Substitutions in a nanobody against a bacterial peroxiredoxin

The target is a bacterial thioredoxin-dependent peroxiredoxin, from a family of enzymes that reduce peroxides. Its site combines a helical stretch near the N-terminus with several loops and short helical segments. The binder is a 124-residue nanobody, and both chains are numbered sequentially, without antibody numbering.

Target sequence: MSLHEKLSQLNAEIIAALPAESVTVMREQTQRLRESRIVASAPKTGDRLKDFHLPNHLGEMRSLAALRERGPVVVTFYRGGWCPYCNLELRAYQAVLPEIKTAGATLVAITPELPDASLTTSEKNELEFEILTDAHADYTRKLGLVFTLPEPLRPIYQGLGINLEEHNGEGQFDLPLAATFVVDIDGAIASAFVDADYTSRAEPTDVVEVLQSLVKQNA

Starting binder: QVQLVESGGGLVQAGDSLRLACAASGITLSRYTVGWFRQAPGKEREYIARIPAGSDETYYADSVKGRYTISRDNAKNTAYLQMNSLKPEDTANYYCAAFKLDRDGGVYEFKAYWGQGTQVTVSS

Predicted structure:
């Protein structure tokens, strides 16, 4: 079953279990985000992805420039371990990690979650790729990929038992869009996925196909 | 095995009352948010009521507010929906559901269980 199919099934179950008024607010806020043109301003195929210097969940610093020295880099942004869609996505990337490595690429995930939360996410999903902490979403904001959790969604999140400040820090309501970039060794984006819909994610097998195409071109 | 079994549906007259029950096995119902939903033929499923996990607070859709009451009997592992002043437009298949975001150290998994439904038909 593809990640898209798993996400669609999960979303159908969540929507069916929520009050209709909550679903309406969630849909309206996603639509407002689509209409804001945030996706139109996001990095695209052919752009150079800005460098980052971010700690992994073990406290070790990583940079995009250094990672590119070893091959292409898959950079995926996720909201947090509190997001069941994110956990499906991360496990789907883990399932194709051997194919990513065979293509000579490194996979990193970037999140605004504090390091303790990122370590828990890594351990509970049995991840073998690195998670980098983007404190306060500062790097993600420089890419134009940040939105602030709208006020109407905050009671809905609280009713679901999600305390975003517990995961991201006091006063922190900024979240990344769903976004995945394949960055070639020269720093150019070979493939970009950006979506305002938090239930939509890049298909990991499509990412592998892009990487395989790069191997062919660079041979 | 997790099961939710609805009962108490039937054919009634406008103005009558019915009490639906949702008996749970394989889970402790008090640890889940319990919801009642309904679906009339050709329509989307409609939320009607819920009682959150570990809480006595109750919430209702506007279409049933003041006429329906949700409750939970933890000793019997059963939820109830008391439906009063029934109208023909309340005719539907009624479902109970138990759901939660299951937390393990801040990693969340969504769990949802649904009953098979019980038919309520209100004649004028």
């Amino acid at each position: 079953m593809s990640l898209h199919e798993k996400l669609s099934q999960l979303n159908a179950e969540i929507i069916a279990a929520l009050p209709a008024e909550s679903v309406t607010v969630m849909r309206e806020q996603t639509q407002r985000l689509r209409e804001s043109r945030i996706v139109a301003s996001a990095p695209k195929t052919g752009d150079r992805l800005k460098d980052f210097h971010l700690p992994n969940h073990l406290g070790e610093m990583r940079s995009l420039a250094a990672l590119r020295e070893r091959g292409p880099v898959v950079v995926t942004f996720y909201r947090g371990g509190w997001c069941p869609y994110c956990n499906l996505e991360l496990r789907a990337y883990q399932a194709v990690l051997p194919e990513i490595k065979t293509a000579g690429a490194t996979l990193v995930a970037i999140t605004p979650e504090l390091p303790d939360a990122s370590l828990t996410t890594s351990e509970k999903n049995e991840l073998e790729f690195e998670i980098l902490t983007d404190a306060h979403a500062d790097y993600t904001r420089k890419l134009g990929l940040v939105f602030t959790l709208p006020e109407p969604l905050r009671p809905i999140y609280q009713g679901l038992g999600i305390n975003l400040e517990e995961h991201n820090g006091e006063g922190q309501f900024d979240l990344p869009l769903a976004a995945t970039f394949v960055v070639d060794i020269d720093g150019a984006i070979a493939s970009a996925f950006v979506d305002a819909d938090y239930t939509s994610r890049a298909e990991p097998t499509d990412v592998v196909e892009v990487l395989q195409s790069l191997v062919k071109q660079n041979a | 095995q997790v099961q939710l079994v609805e009962s108490g549906g039937g054919l009634v007259q406008a103005g009558d009352s019915l009490r639906l029950a949702c008996a749970a096995s394989g889970i402790t119902l008090s640890r889940y948010t319990v919801g009642w939903f309904r679906q009339a033929p050709g329509k989307e499923r409609e939320y009607i009521a819920r009682i959150p996990a570990g809480s006595d607070e109750t919430y209702y859709a506007d279409s049933v507010k003041g006429r329906y009451t949700i409750s939970r009997d933890n000793a019997k592992n059963t939820a109830y929906l008391q439906m009063n002043s029934l109208k023909p437009e309340d005719t539907a298949n009624y479902y109970c559901a138990a759901f939660k975001l299951d937390r393990d150290g801040g990693v969340y998994e969504f769990k949802a269980y649904w009953g098979q439904g019980t038919q309520v038909t209100v004649s004028s």

All structures and binding effects here are computed predictions, not measurements. Each round begins from the working design, meaning the best so far.

Round 1. Y108F removes a hydroxyl from the binder's CDR3. Y108 rests against target W82 and hydrogen bonds to G161's backbone, while its own backbone bonds to G81 and N87. The predicted interface is worse than the starting one, which stays. The variant has no reliable placement, so losing the G161 bond is only a plausible explanation.

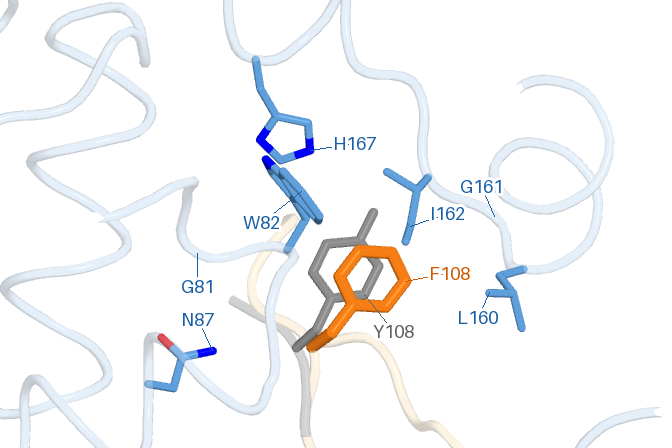
Y108F near target G81, W82, N87 and G161, with the old side chain gray, the new one orange and target residues blue. The close-ups each come from a single predicted structure, whose polar contacts are dashed; the text counts only contacts that most of the models share.

Round 2. D104E/G106A/Y108E alters three CDR3 residues. D104 forms a salt bridge with target K124, G106 grazes G81, W82 and H167, and Y108 lies against W82. If these go ahead, the working design is expected to remain by far the better binder. No trustworthy complex emerges. Putting a charge where a ring covered W82 looks costly, though the other substitutions may contribute.

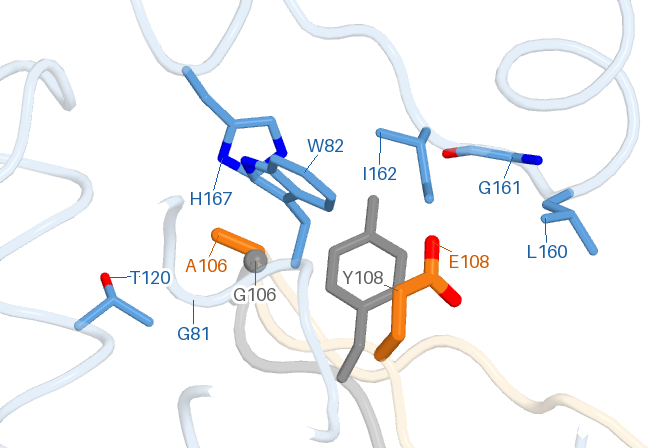
Y108E and G106A beside target G81, W82, G161 and H167.

Round 3. P52Y/G106K/Y108F combines a CDR2 substitution with two in CDR3. P52 has no consistent target contact, G106 only brushes the surface, and Y108 sits on W82. The binder is predicted to grip more tightly, and this becomes the working design. Y52 covers target L18 and P19 and bonds to L18's backbone. K106 pairs with D116, meets A117 and H167, and bonds to E166's backbone. F108 keeps the backbone bonds and nestles against W82, G161 and I162. Elsewhere, binder Y47 gains a bond to target A16, while the R50 contact with P19 and the E109 salt bridge to R91 disappear. Since Y108F alone fared worse, the gain probably comes from one or both of its companions.

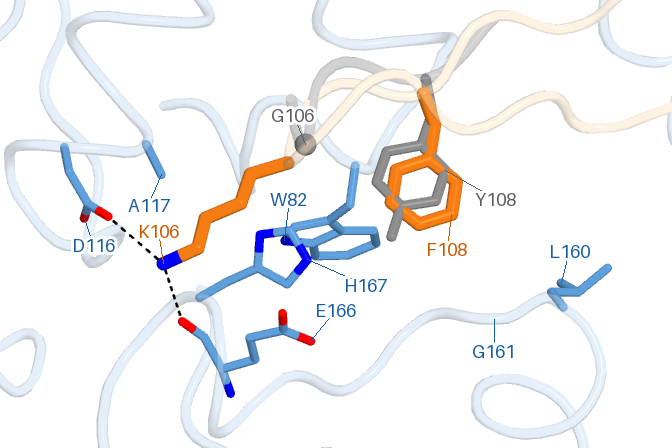
Y108F and G106K among target W82, D116, A117, G161, E166 and H167.

Round 4. L101M/V107Q replaces two branched hydrophobic residues in CDR3. L101 touches target P84 and L160, and V107 touches T120, T121 and K124. The modelled interface is far worse than the working design's, so both are dropped. With no dependable structure, I can only infer that longer, more flexible side chains, one of them polar, fit these patches poorly.

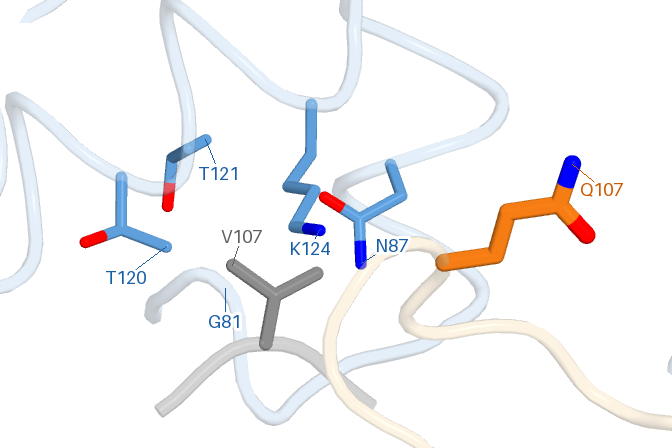
V107Q laid onto the earlier design's pose, near target T120, T121 and K124.

Round 5. R50L/D104N removes two charges. R50 in CDR2 hydrogen bonds to the backbone of target L18, and D104 pairs with K124. The working design is predicted to outperform this variant by a wide margin and is retained. The variant's placement is uncertain. Leucine cannot make arginine's hydrogen bond and asparagine cannot form a salt bridge, so either loss could matter.

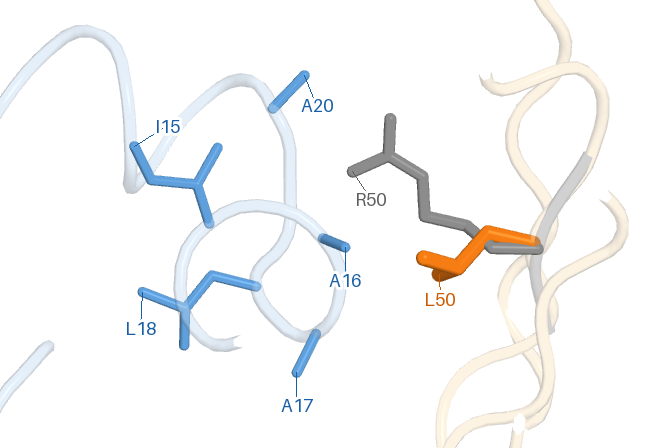
R50L laid onto the earlier design's pose, near target A16, A17 and L18.

Round 6. F110W enlarges the CDR3 ring that lies on target L10, E13, I14 and A17. The binder is expected to grip about as tightly as before, and F110 stays. Tryptophan reaches the same four residues and adds a hydrogen bond to E13, while binder T33 loses contact with A17. This patch apparently accepts either ring.

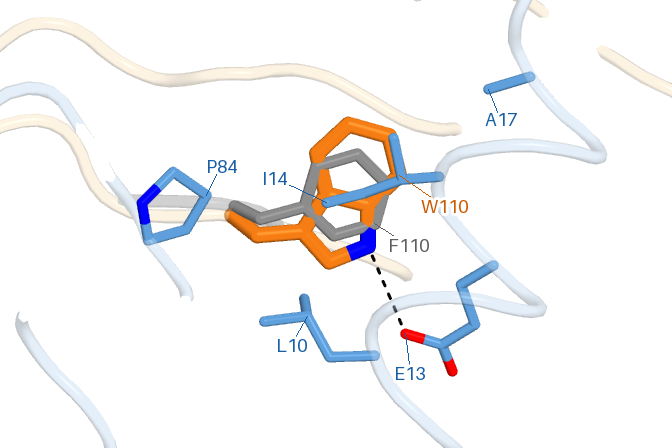
F110W against target L10, E13, I14 and A17.

Round 7. Y59L/A112I changes Y59 in CDR2, which skims target A20, and A112 in CDR3, which touches E13. The computed interface is worse, and neither is kept. L59 makes no lasting contact, and I112 still touches E13. Binder W114 loses its hydrogen bond to E13, although E109 regains R91. A bulky hydrophobic group may be a poor neighbour for that glutamate, but Y59L could share the blame.

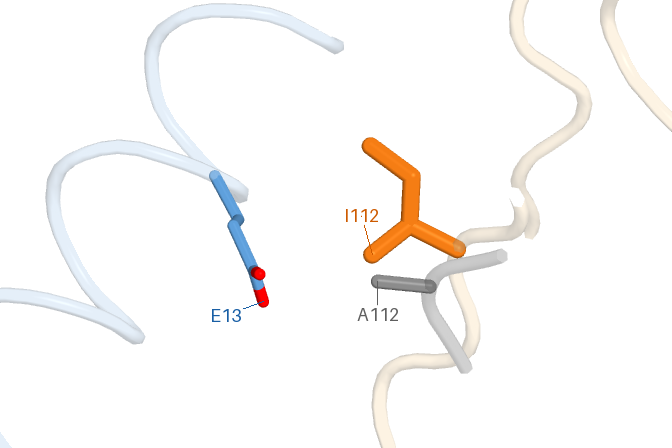
A112I beside target E13.

Round 8. K100F/L101F/G105D falls within CDR3. K100 and G105 have no regular target contacts, while L101 touches P84 and L160. The variant is predicted to roughly match the working design, which stays. F100 remains off the interface, F101 additionally reaches I14 and L18, D105 meets T120, and E109 pairs with R91. The contacts don't explain why these additions bring no gain.

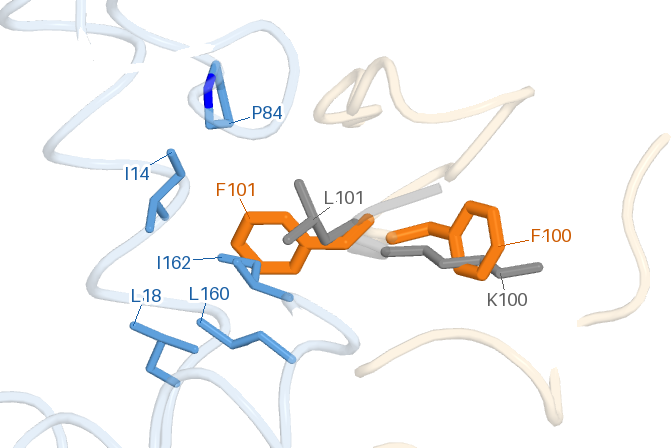
L101F and K100F, with target I14, L18, P84 and L160.

Round 9. F99S/K106G shrinks two CDR3 residues. F99 covers target E13, A16 and A17, while K106 pairs with D116 and contacts A117, E166 and H167. The modelled grip is much looser, and both are discarded. No convincing complex forms in the prediction. Stripping an aromatic contact and a salt bridge together likely explains this, though their shares are unknown.

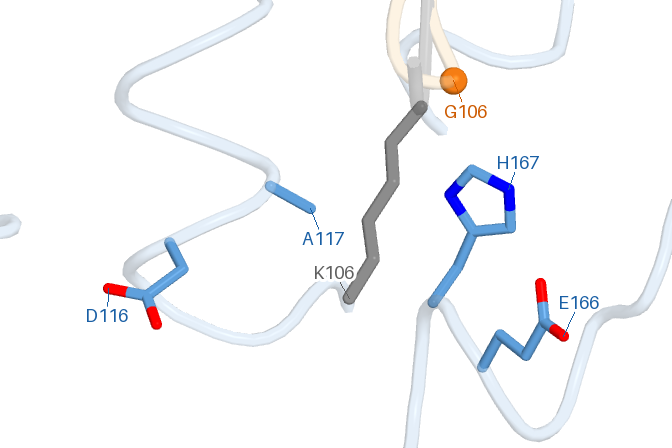
K106G near target D116, A117, E166 and H167.

Round 10. Y32A/A112T changes Y32 in CDR1, which has no stable target contact, and A112, next to E13. The predicted interface is far better, making this the working design. T112 hydrogen bonds to target E13, while A32 stays out of contact. Binder T33 now bonds to A17's backbone, Y52 reaches A17, and F110 reaches P84. The bonds from R50 and Y52 to L18, and from W114 to E13, are lost. A small hydroxyl plausibly suits the glutamate, but removing Y32 may also help the loops settle.

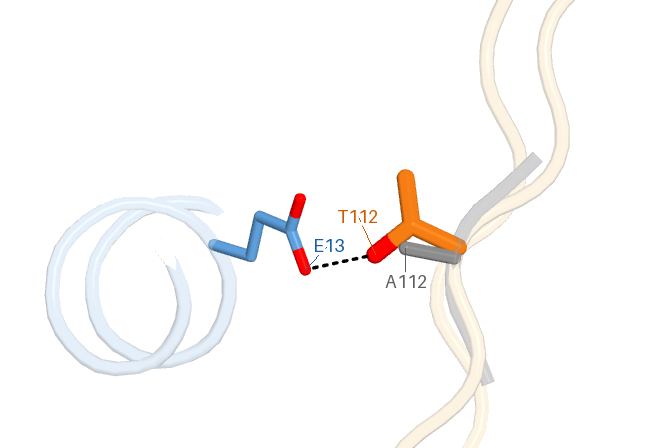
A112T beside target E13.

Round 11. Y52H/T112I replaces the tyrosine lying across target A17, L18 and P19 and the threonine bonded to E13. The working design is expected to remain the better binder, so it stays. H52 still touches L18 and P19 and bonds to A17's backbone, while I112 touches E13 without a hydrogen bond. That missing bond is a reasonable suspect, although isoleucine is not tested alone here or in round 7.

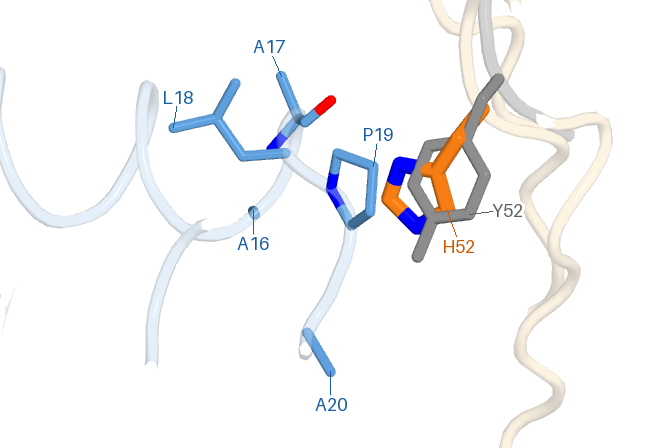
Y52H near target A17, L18 and P19.

Round 12. E109M/F110T changes adjacent CDR3 residues. E109 forms a salt bridge with target R91, and F110 covers L10, E13, I14, A17 and P84. The binder is predicted to hold far more loosely, and neither carries forward. Its position on the target is unresolved. Threonine is probably too small for the patch that accepted both aromatic rings, and methionine also forfeits the charge pair.

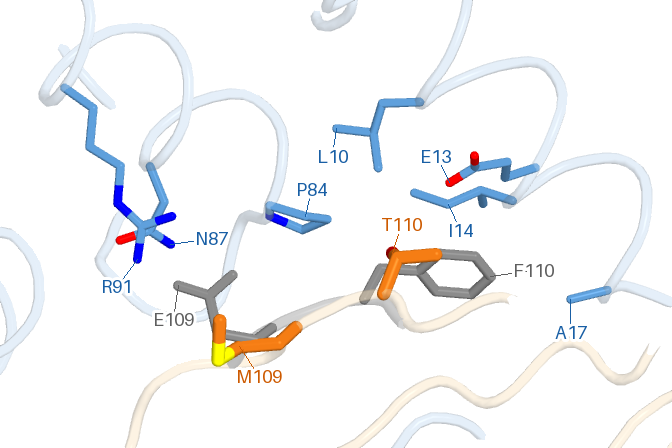
F110T and E109M near target L10, E13, I14, A17, P84 and R91.

Round 13. L101F is made alone, at a CDR3 leucine that currently touches target L160. The computed interface is about equal to the working design's, so leucine stays. F101 contacts I14 and P84 as well as L160. As in round 8, this hydrophobic spot seems to have room for a ring without rewarding it.

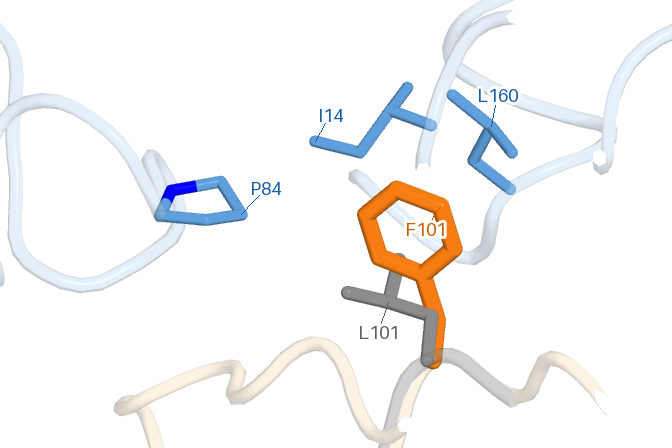
L101F among target I14, P84 and L160.

Round 14. D102E lengthens an acidic CDR3 side chain that has no persistent target contact. The variant is predicted to outperform the working design and replaces it. E102 has no persistent contact either, so the contacts leave the gain unexplained. An effect on loop shape is possible.

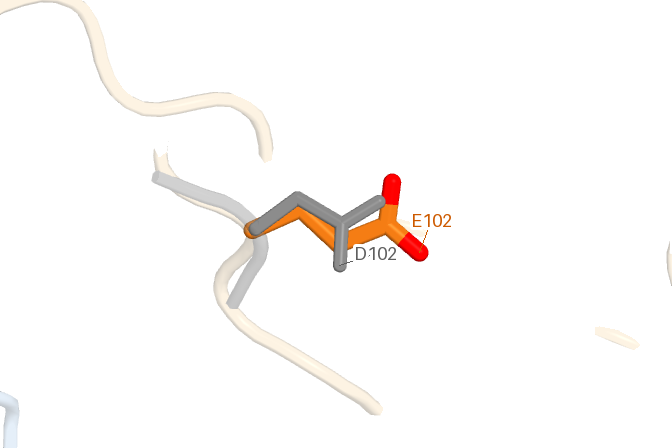
D102E, with no target residue close enough to be drawn.

The best design overall carries Y32A/P52Y/D102E/G106K/Y108F/A112T. It is predicted to bind far better than the starting nanobody, with a confidently modelled interface.

Final binder: QVQLVESGGGLVQAGDSLRLACAASGITLSRATVGWFRQAPGKEREYIARIYAGSDETYYADSVKGRYTISRDNAKNTAYLQMNSLKPEDTANYYCAAFKLERDGKVFEFKTYWGQGTQVTVSS

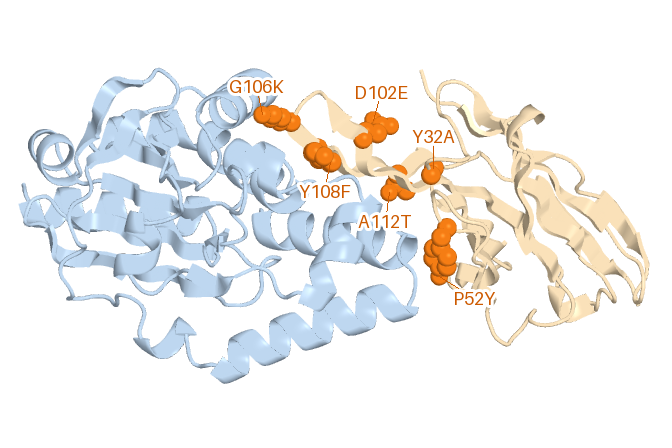
The final complex, with the target pale blue, the binder pale orange and side chains that differ from the start as orange spheres.

For this target, the predictions favor a hydrophobic CDR3 core. That means aromatics at binder 99 and 110 on the N-terminal helix, a ring at 108 against W82, leucine or phenylalanine at 101 near L160, and valine at 107 beside T120. Around that core, they favor complementary charges, with binder D104, K106 and E109 facing target K124, D116 and R91.

Along the target's E13 to P19 stretch, the favored design uses Y52 for packing, T112 to bond with E13, and T33, Y47 and R50 to bond with the backbone. It also has A32 and E102 outside the direct contacts. Most of these preferences come from combined substitutions, so individual credit is uncertain. The predictions argue against combinations that shrink the aromatics, remove the paired charges or put isoleucine at 112, and they show no benefit from larger rings at 101 or 110.